# Side-chain swaps in a nanobody against a CesT family chaperone

The target was a CesT family type III secretion system chaperone from Paraburkholderia.

Target sequence: MSTDAMERALAELGKLIGIPDLTFGGDGISHLKGDKQQQLAIKRDDRNYRLVVVGLVALALPEWLDRAVIEELLALGLSPLRDDGAGVGLDSSSGAIVLHQSFRLDQNDAEQLRDGLVQFIGLQTHWSERLSFATMDTLT

Starting nanobody, numbered sequentially along the chain: QVQLQESGGGLVQAGGSLRLSCVASGRPVEDLNLVWFRQAPGKERKFVAAIQGKKISYAESVKGRFTISRDNAKNTVHLQMNSLKPEDTAVYYCHSPLGGILGSYWGKGTQVTVSS

The two are predicted to dock like this:
């Protein structure tokens, strides 16, 4: 029984990262949690034959953020153009800061997708820790 | 696919309390980041409170008065709002940004009106 190429790619990625039955929902999105509770999603983009990964870095920018950190985020924003790396953006509707990266399926086999995703989660974790926001630790 | 439905809004006098609920479907609520926003007429949406895993965050204007919590058994996030002020009058929205950047999950909102 055949499945479409996007589902096959996601299923093979799932096998390599230890998530059996990884599949897209009806909206073409698959939701994942990393080992340290990182929240990310993988969306199919059939038109461009790619997977788009989006990971939450922060729910909002801190009100007082060091200029040097802002400059680092802006510099990271050029990575997709420079070397097809992960980029960072601000979702103006919610204030959330997200990391994103595209993986073309004609350029990445399953092992390359796995390696790319591992690197993406590492970068997501790094920036989540850098961009801490008011948390449970400040409530009591 | 994820759907969010808010409830619990209403009219209340200043100093009163309300409890808002956001029922999620399609995914376990413990796997979602859930954020409450509010929007007063003619104003932009503003962050109120969020729960992501064990981390909880509040806007400075509501700290000490509002409490966010999660009930995994009912797949629901609550916002307990105490010591309400007229400034808290707004439509309150439940939102999940993680799945949402690629297809944002927003509820329809619930109206909270605080009379002086």
């Amino acid at each position: 029984m055949s499945t479409d190429a996007m589902e096959r790619a996601l299923a093979e990625l799932g096998k390599l990262i230890g998530i059996p039955d990884l599949t897209f929902g009806g909206d073409g999105i698959s939701h994942l949690k990393g080992d340290k509770q990182q929240q990310l999603a993988i969306k199919r983009d059939d038109r461009n034959y790619r997977l788009v990964v989006v990971g939450l870095v922060a729910l909002a920018l801190p009100e007082w953020l060091d200029r040097a950190v802002i400059e680092e985020l802006l510099a990271l924003g050029l990575s997709p153009l420079r070397d097809d790396g992960a980029g960072v953006g601000l979702d103006s509707s919610s204030g959330a800061i997200v990391l994103h990266q595209s993986f073309r399926l004609d350029q990445n086999d399953a092992e390359q997708l796995r390696d790319g995703l591992v690197q993406f989660i590492g970068l997501q974790t790094h920036w989540s820790e850098r961009l801490s926001f008011a948390t449970m630790d400040t409530l009591t | 696919q994820v759907q969010l439905q808010e409830s619990g809004g209403g009219l209340v006098q200043a100093g009163g309390s309300l409890r808002l609920s956001c029922v999620a479907s399609g995914r376990p609520v413990e796997d979602l980041n859930l954020v409450w926003f509010r929007q007063a007429p003619g104003k932009e949406r503003k962050f109120v409170a969020a729960i992501q895993g064990k981390k909880i965050s509040y806007a400075e204007s509501v700290k000490g008065r509002f409490t966010i919590s999660r009930d995994n058994a009912k797949n629901t996030v609550h916002l307990q709002m105490n010591s309400l002020k007229p400034e808290d009058t707004a439509v309150y929205y439940c939102h999940s940004p993680l799945g949402g950047i690629l297809g944002s999950y927003w509820g329809k909102g619930t109206q909270v009106t605080v009379s002086s």

All structures and effects described here came from computation, and none was measured in the lab.

## 1. N33P and L102W

Swapping N33P in CDR1 and L102W in CDR3 was predicted to improve binding. P33 kept the asparagine's contact with target L56 and also reached Q39. W102 lay against target I29, K43 and V54, as the leucine had. The nanobody shifted, and its L98 picked up target A41. Neither swap could be credited alone, and both went into the parent sequence.

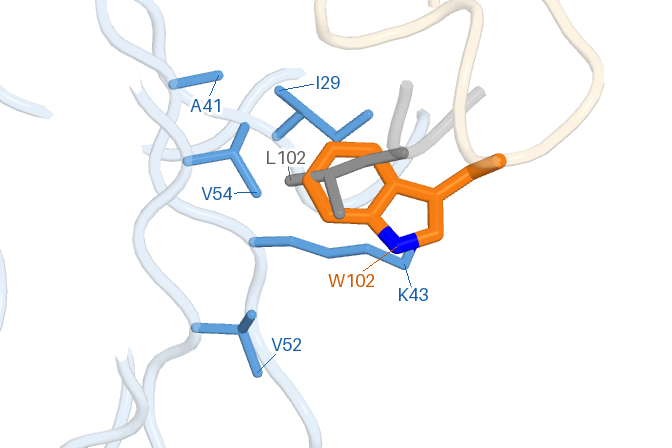
L102W near target I29, A41, K43, V52 and V54, with the old side chain in gray, the new one in orange and target residues in blue. Throughout, dashed lines are the polar contacts of just the one model drawn; the discussion ignores those that don't recur across predictions.

## 2. K55R

K55R in CDR2 was predicted to be harmless, with no real gain. The lysine had made no lasting contact, whereas the arginine hydrogen-bonded to target S132. A bond exposed to water often adds little, which may have been the case here. The parent kept K55.

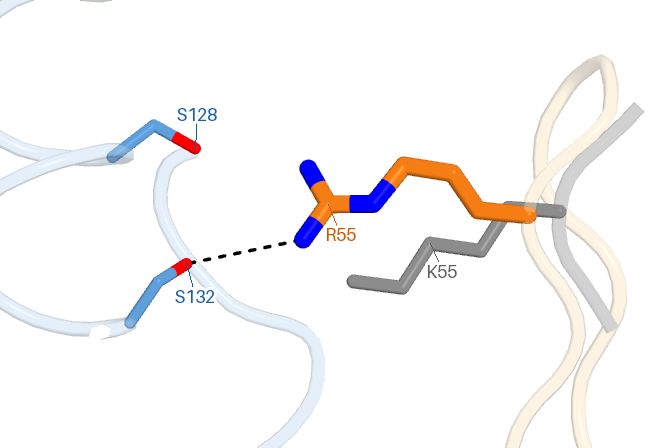
K55R with target S128 and S132.

## 3. D31Y and W102D

Predicted binding was weaker with D31Y in CDR1 and W102D in CDR3. Y31 rested on target K33, which the aspartate had only grazed in this parent. D102 gave up the tryptophan's contacts with target I29, K43 and V54, and binder L98 and I101 lost target A41 and V54, respectively. A small charged group on a largely hydrophobic patch was the likelier culprit, though the swaps were not separated. Both were dropped.

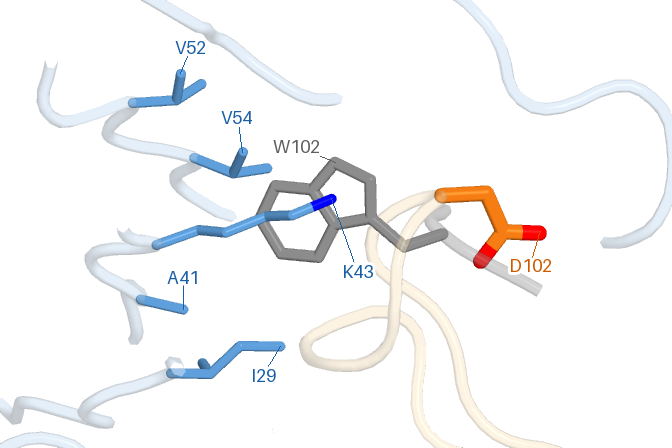
W102D with target I29, A41, K43, V52 and V54.

## 4. P97V

P97V in CDR3 was predicted to be harmful. The proline had brushed target L56 and L59, and the valine added only faint contacts with S94 and A96. Meanwhile, binder I101 came away from target V54. Replacing the rigid proline may have resettled the loop unfavorably in this parent, which stayed unchanged.

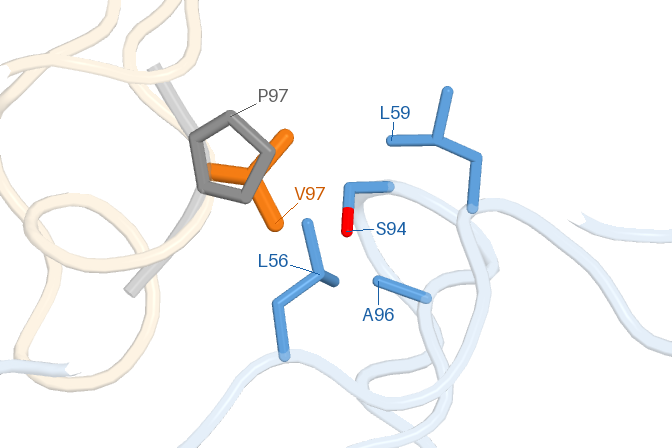
P97V with target L56, L59, S94 and A96.

## 5. P97V and W102L

With P97V and W102L together in CDR3, predicted binding was much stronger. V97 still only skimmed the target, at L56 and A96. The restored L102 kept the tryptophan's contacts with target I29, K43 and V54, added A41 and made a backbone hydrogen bond to K43. The nanobody shifted, bringing framework F37 and F47 against target S93 and S94 and binder D31 against target K33. A few contacts went, including that of binder Q1 with target D27.

This mutant differed from the previous one only at position 102, so leucine clearly suited the V97 loop better than tryptophan did, perhaps because its smaller size let the backbone approach. It became the parent sequence.

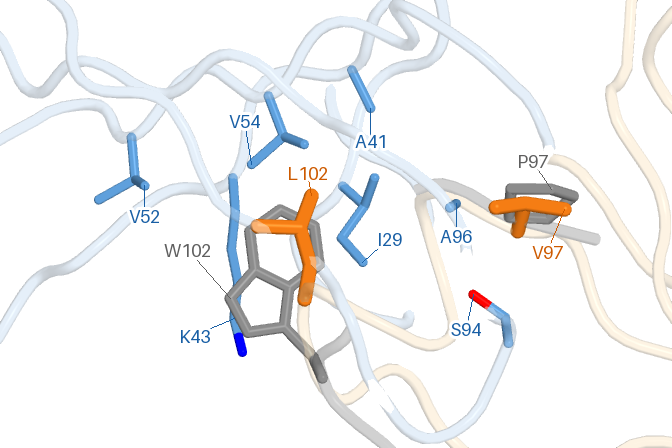
W102L and P97V with target I29, A41, K43, V54, S94 and A96.

## 6. S104G

The CDR3 swap S104G was predicted to impair binding severely. Serine had sat against target D27, while glycine lost that contact and just grazed I29. The missing side chain and a more flexible backbone could both have contributed. S104 was retained.

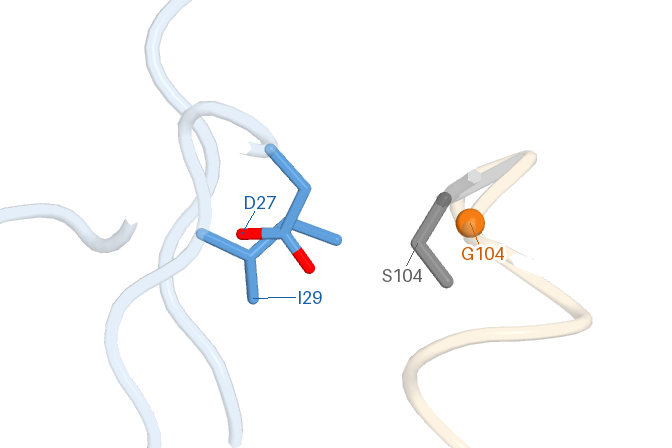
S104G with target D27 and I29.

## 7. G103D

G103D, also in CDR3, was predicted to be very harmful. Both residues only brushed target K43, and the aspartate formed no salt bridge with it. Next door, binder L102 lost target A41. Glycine may have allowed a backbone shape that seated L102, so the cost was plausibly indirect. The parent kept G103.

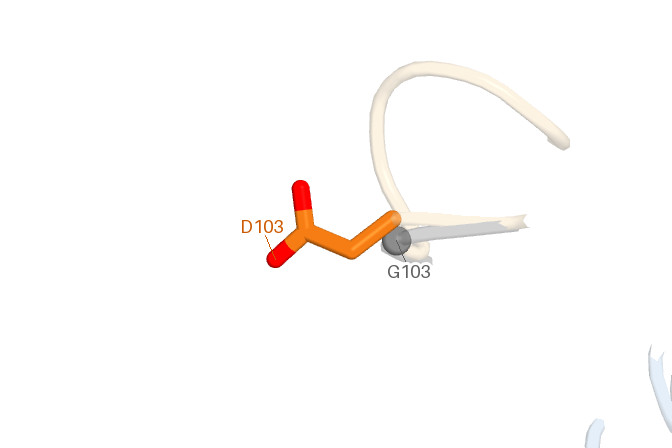
G103D, with no target residue close enough to be drawn.

## 8. S96M and L98I

The mutant carrying S96M and L98I in CDR3 had much weaker predicted binding. M96 lost the serine's contact with target H31. I98 kept target L40, A41 and L56 but traded V54 for Q39 and G55. Binder R27 also lost its hydrogen bond to the target H31 backbone, and binder S104 left target D27. Either the longer methionine or the differently branched isoleucine could have disturbed the fit. Neither was kept.

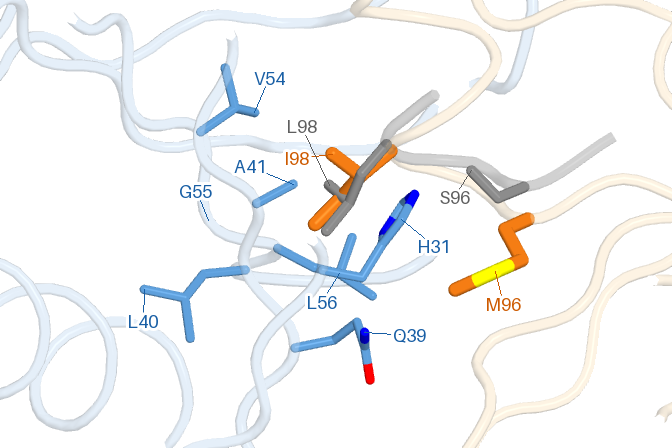
L98I and S96M with target H31, Q39, L40, A41, V54, G55 and L56.

## 9. L32I and L98F

Combining L32I in CDR1 with L98F in CDR3 was predicted to impair binding greatly. Binder L32 had leaned on target H31, but I32 merely grazed Q39. F98 kept the leucine's partners and added target Q39 and G55, while binder L102 lost both target A41 and its backbone hydrogen bond to K43. The larger ring may have displaced the loop, although L32I could also have been responsible. The pair was discarded.

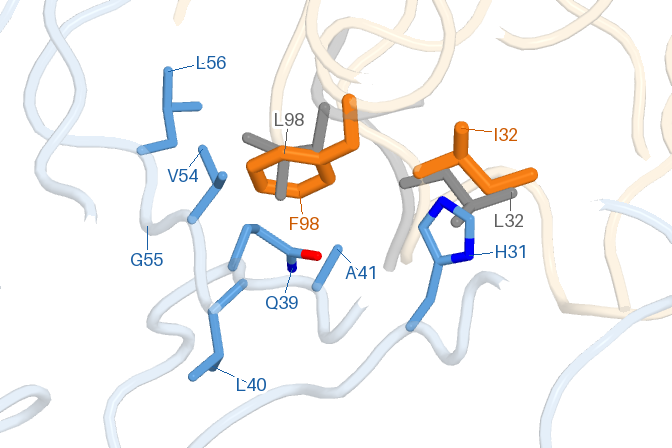
L98F and L32I with target H31, Q39, L40, A41, V54, G55 and L56.

## 10. P33I and S104M

Predicted binding was far weaker after P33I in CDR1 and S104M in CDR3. I33 touched target Q39 and L56 as the proline had, but M104 lost target D27. The nanobody shifted, breaking the salt bridge from binder D31 to target K33, and binder W106 replaced F37 against target S93. The loss at D27 echoed S104G and suggested that serine fit best there, but P33I may have shared the blame. The parent was unchanged.

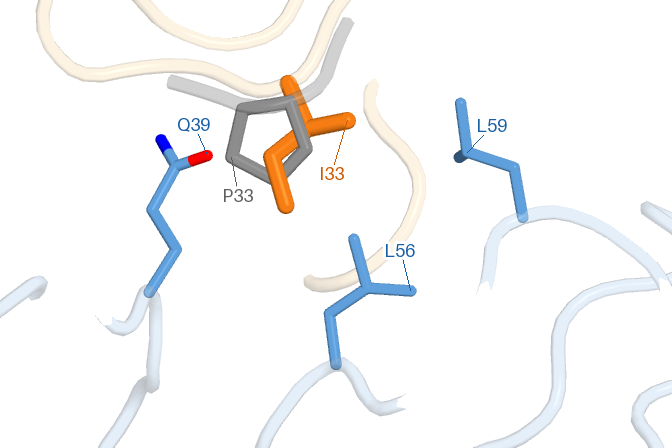
P33I with target Q39, L56 and L59.

## 11. D31T

On its own, D31T in CDR1 was predicted to be very harmful. The aspartate had formed a salt bridge with target K33 and a backbone hydrogen bond to Q39, whereas the neutral threonine only skimmed both. Binder R27 also let go of target H31. Losing the charge pair probably loosened this stretch of CDR1, and D31 stayed.

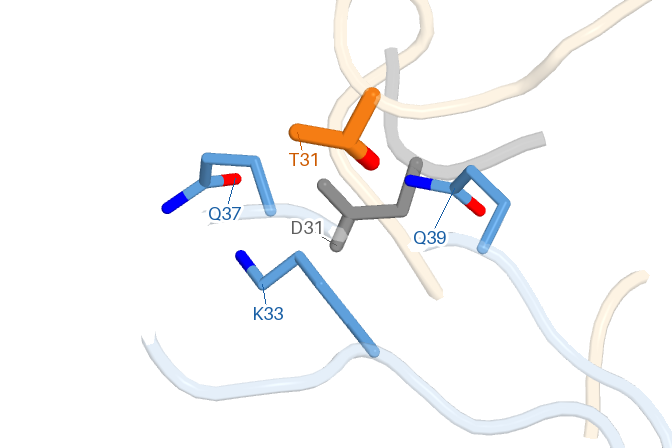
D31T with target K33, Q37 and Q39.

## 12. L102W and G103E

L102W with G103E in CDR3 gave much weaker predicted binding. The tryptophan reached as far as target V52 but lost the backbone hydrogen bond to K43, and E103 made no stable contact. As the nanobody shifted, binder R27 gained a salt bridge with target D27, and binder D31 lost its own with target K33. Mutants 4 and 7 suggested that both the bulky ring and the acid were unfavorable. Neither was carried forward.

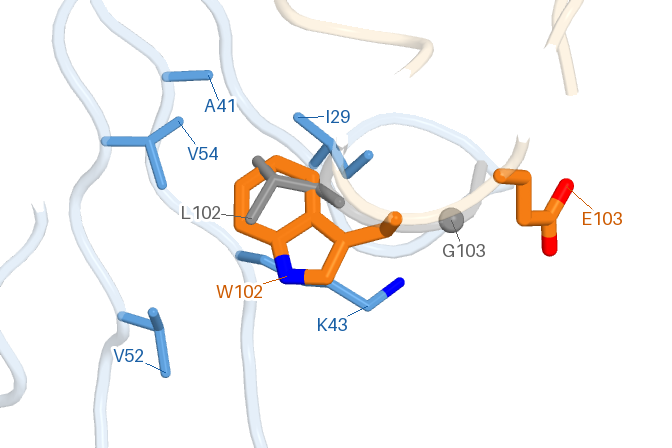
L102W and G103E with target I29, A41, K43, V52 and V54.

## 13. P28L

P28L in CDR1 was predicted to be helpful. Neither residue made steady contact with the target, but the neighboring binder V29 now settled against target H31, L32 and K33. Binder R27 stopped resting on target H31, and binder D31 gave up its salt bridge with target K33, which paired with binder E30 in this model. Removing the proline probably freed the loop to rearrange. This mutant became the parent sequence.

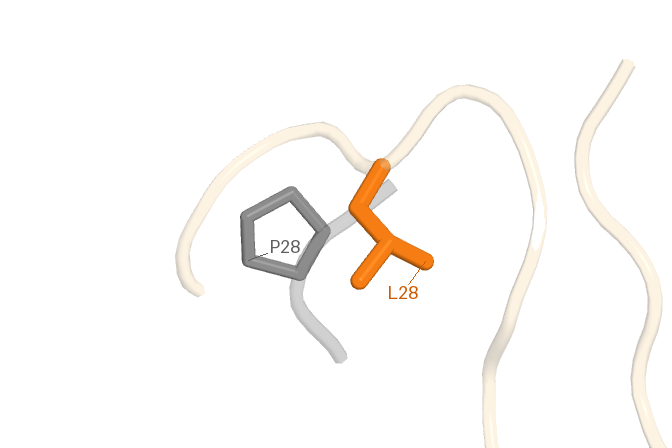
P28L, with no target residue close enough to be drawn.

## 14. Y105G

Y105G in CDR3 was predicted to be harmless, leaving binding about the same. The tyrosine's contact with target D27 disappeared, as did that of binder V29 with target K33. Apparently the ring contributed little, unlike the adjacent serine. The parent kept Y105.

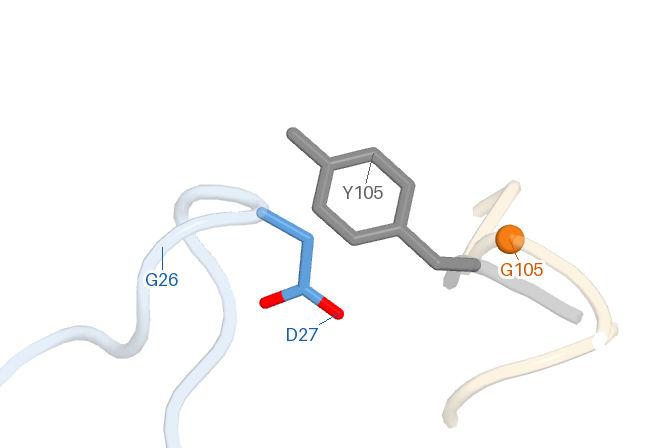
Y105G with target G26 and D27.

## 15. I51S and V97A

I51S in CDR2 plus V97A in CDR3 was predicted to impair binding sharply. Position 51 grazed target L59 before and after, while A97 lost the valine's light contacts with target L56, L59 and A96. Binder V29, E30 and S57 lost packing against target L32, K33 and L59, respectively. The swapped residues' own slight contacts did not explain so large a drop, though smaller side chains may have supported the loops less well. Both swaps were dropped.

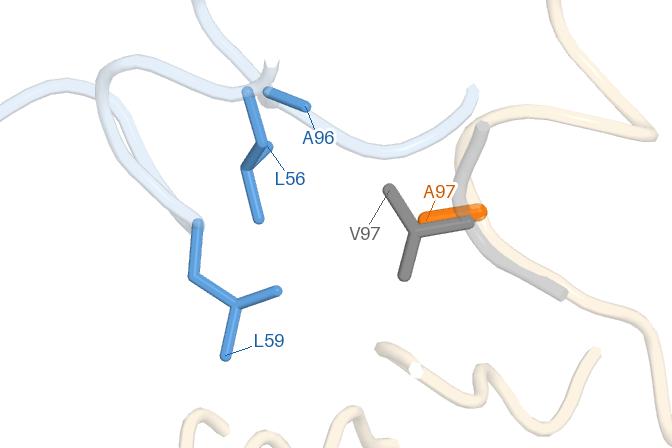
V97A with target L56, L59 and A96.

## What the predictions favored

Mutant 13 was the best overall. It carried P28L, N33P and P97V, and its predicted binding was much stronger than that of the starting nanobody.

Final sequence: QVQLQESGGGLVQAGGSLRLSCVASGRLVEDLPLVWFRQAPGKERKFVAAIQGKKISYAESVKGRFTISRDNAKNTVHLQMNSLKPEDTAVYYCHSVLGGILGSYWGKGTQVTVSS

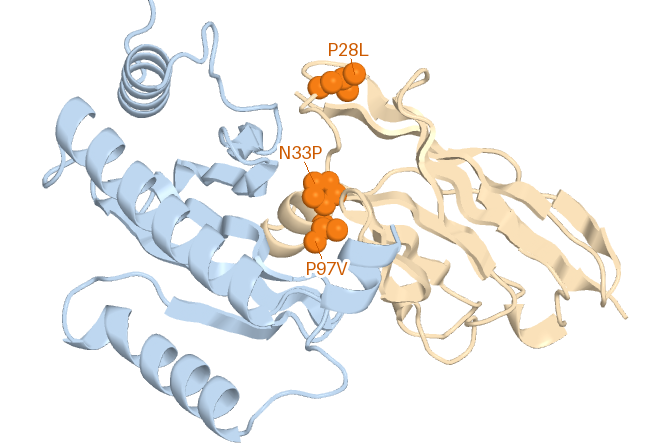
The whole final complex, with the target in pale blue, the nanobody in pale orange and side chains that differ from the start as orange spheres.

The predictions favored medium-sized hydrophobic side chains on the target's strands: binder L98 against L40, A41, V54 and L56, and binder L102 against I29, A41, K43 and V54, with a backbone hydrogen bond to K43. Around these, they favored valine at 97 when paired with L102, glycine at 103 and serine at 104 beside target D27.

In CDR1, the best model had V29 and L32 against target H31, P33 against target Q39 and L56, and an acidic side chain paired with target K33. Leucine beat proline at 28, apparently through loop shape. Binder S96 hydrogen-bonded to target H31, CDR2 covered target L59, and framework F37 and F47 lay over the target's S93–S94 loop.

The changes to avoid were acids at 102 or 103, tryptophan at 102 alongside V97, and removal of D31 or S104. Replacing L98 also looked risky, though it was only tried alongside other swaps. Extra contacts from a larger side chain were no guarantee of stronger predicted binding, especially when neighboring residues lost theirs.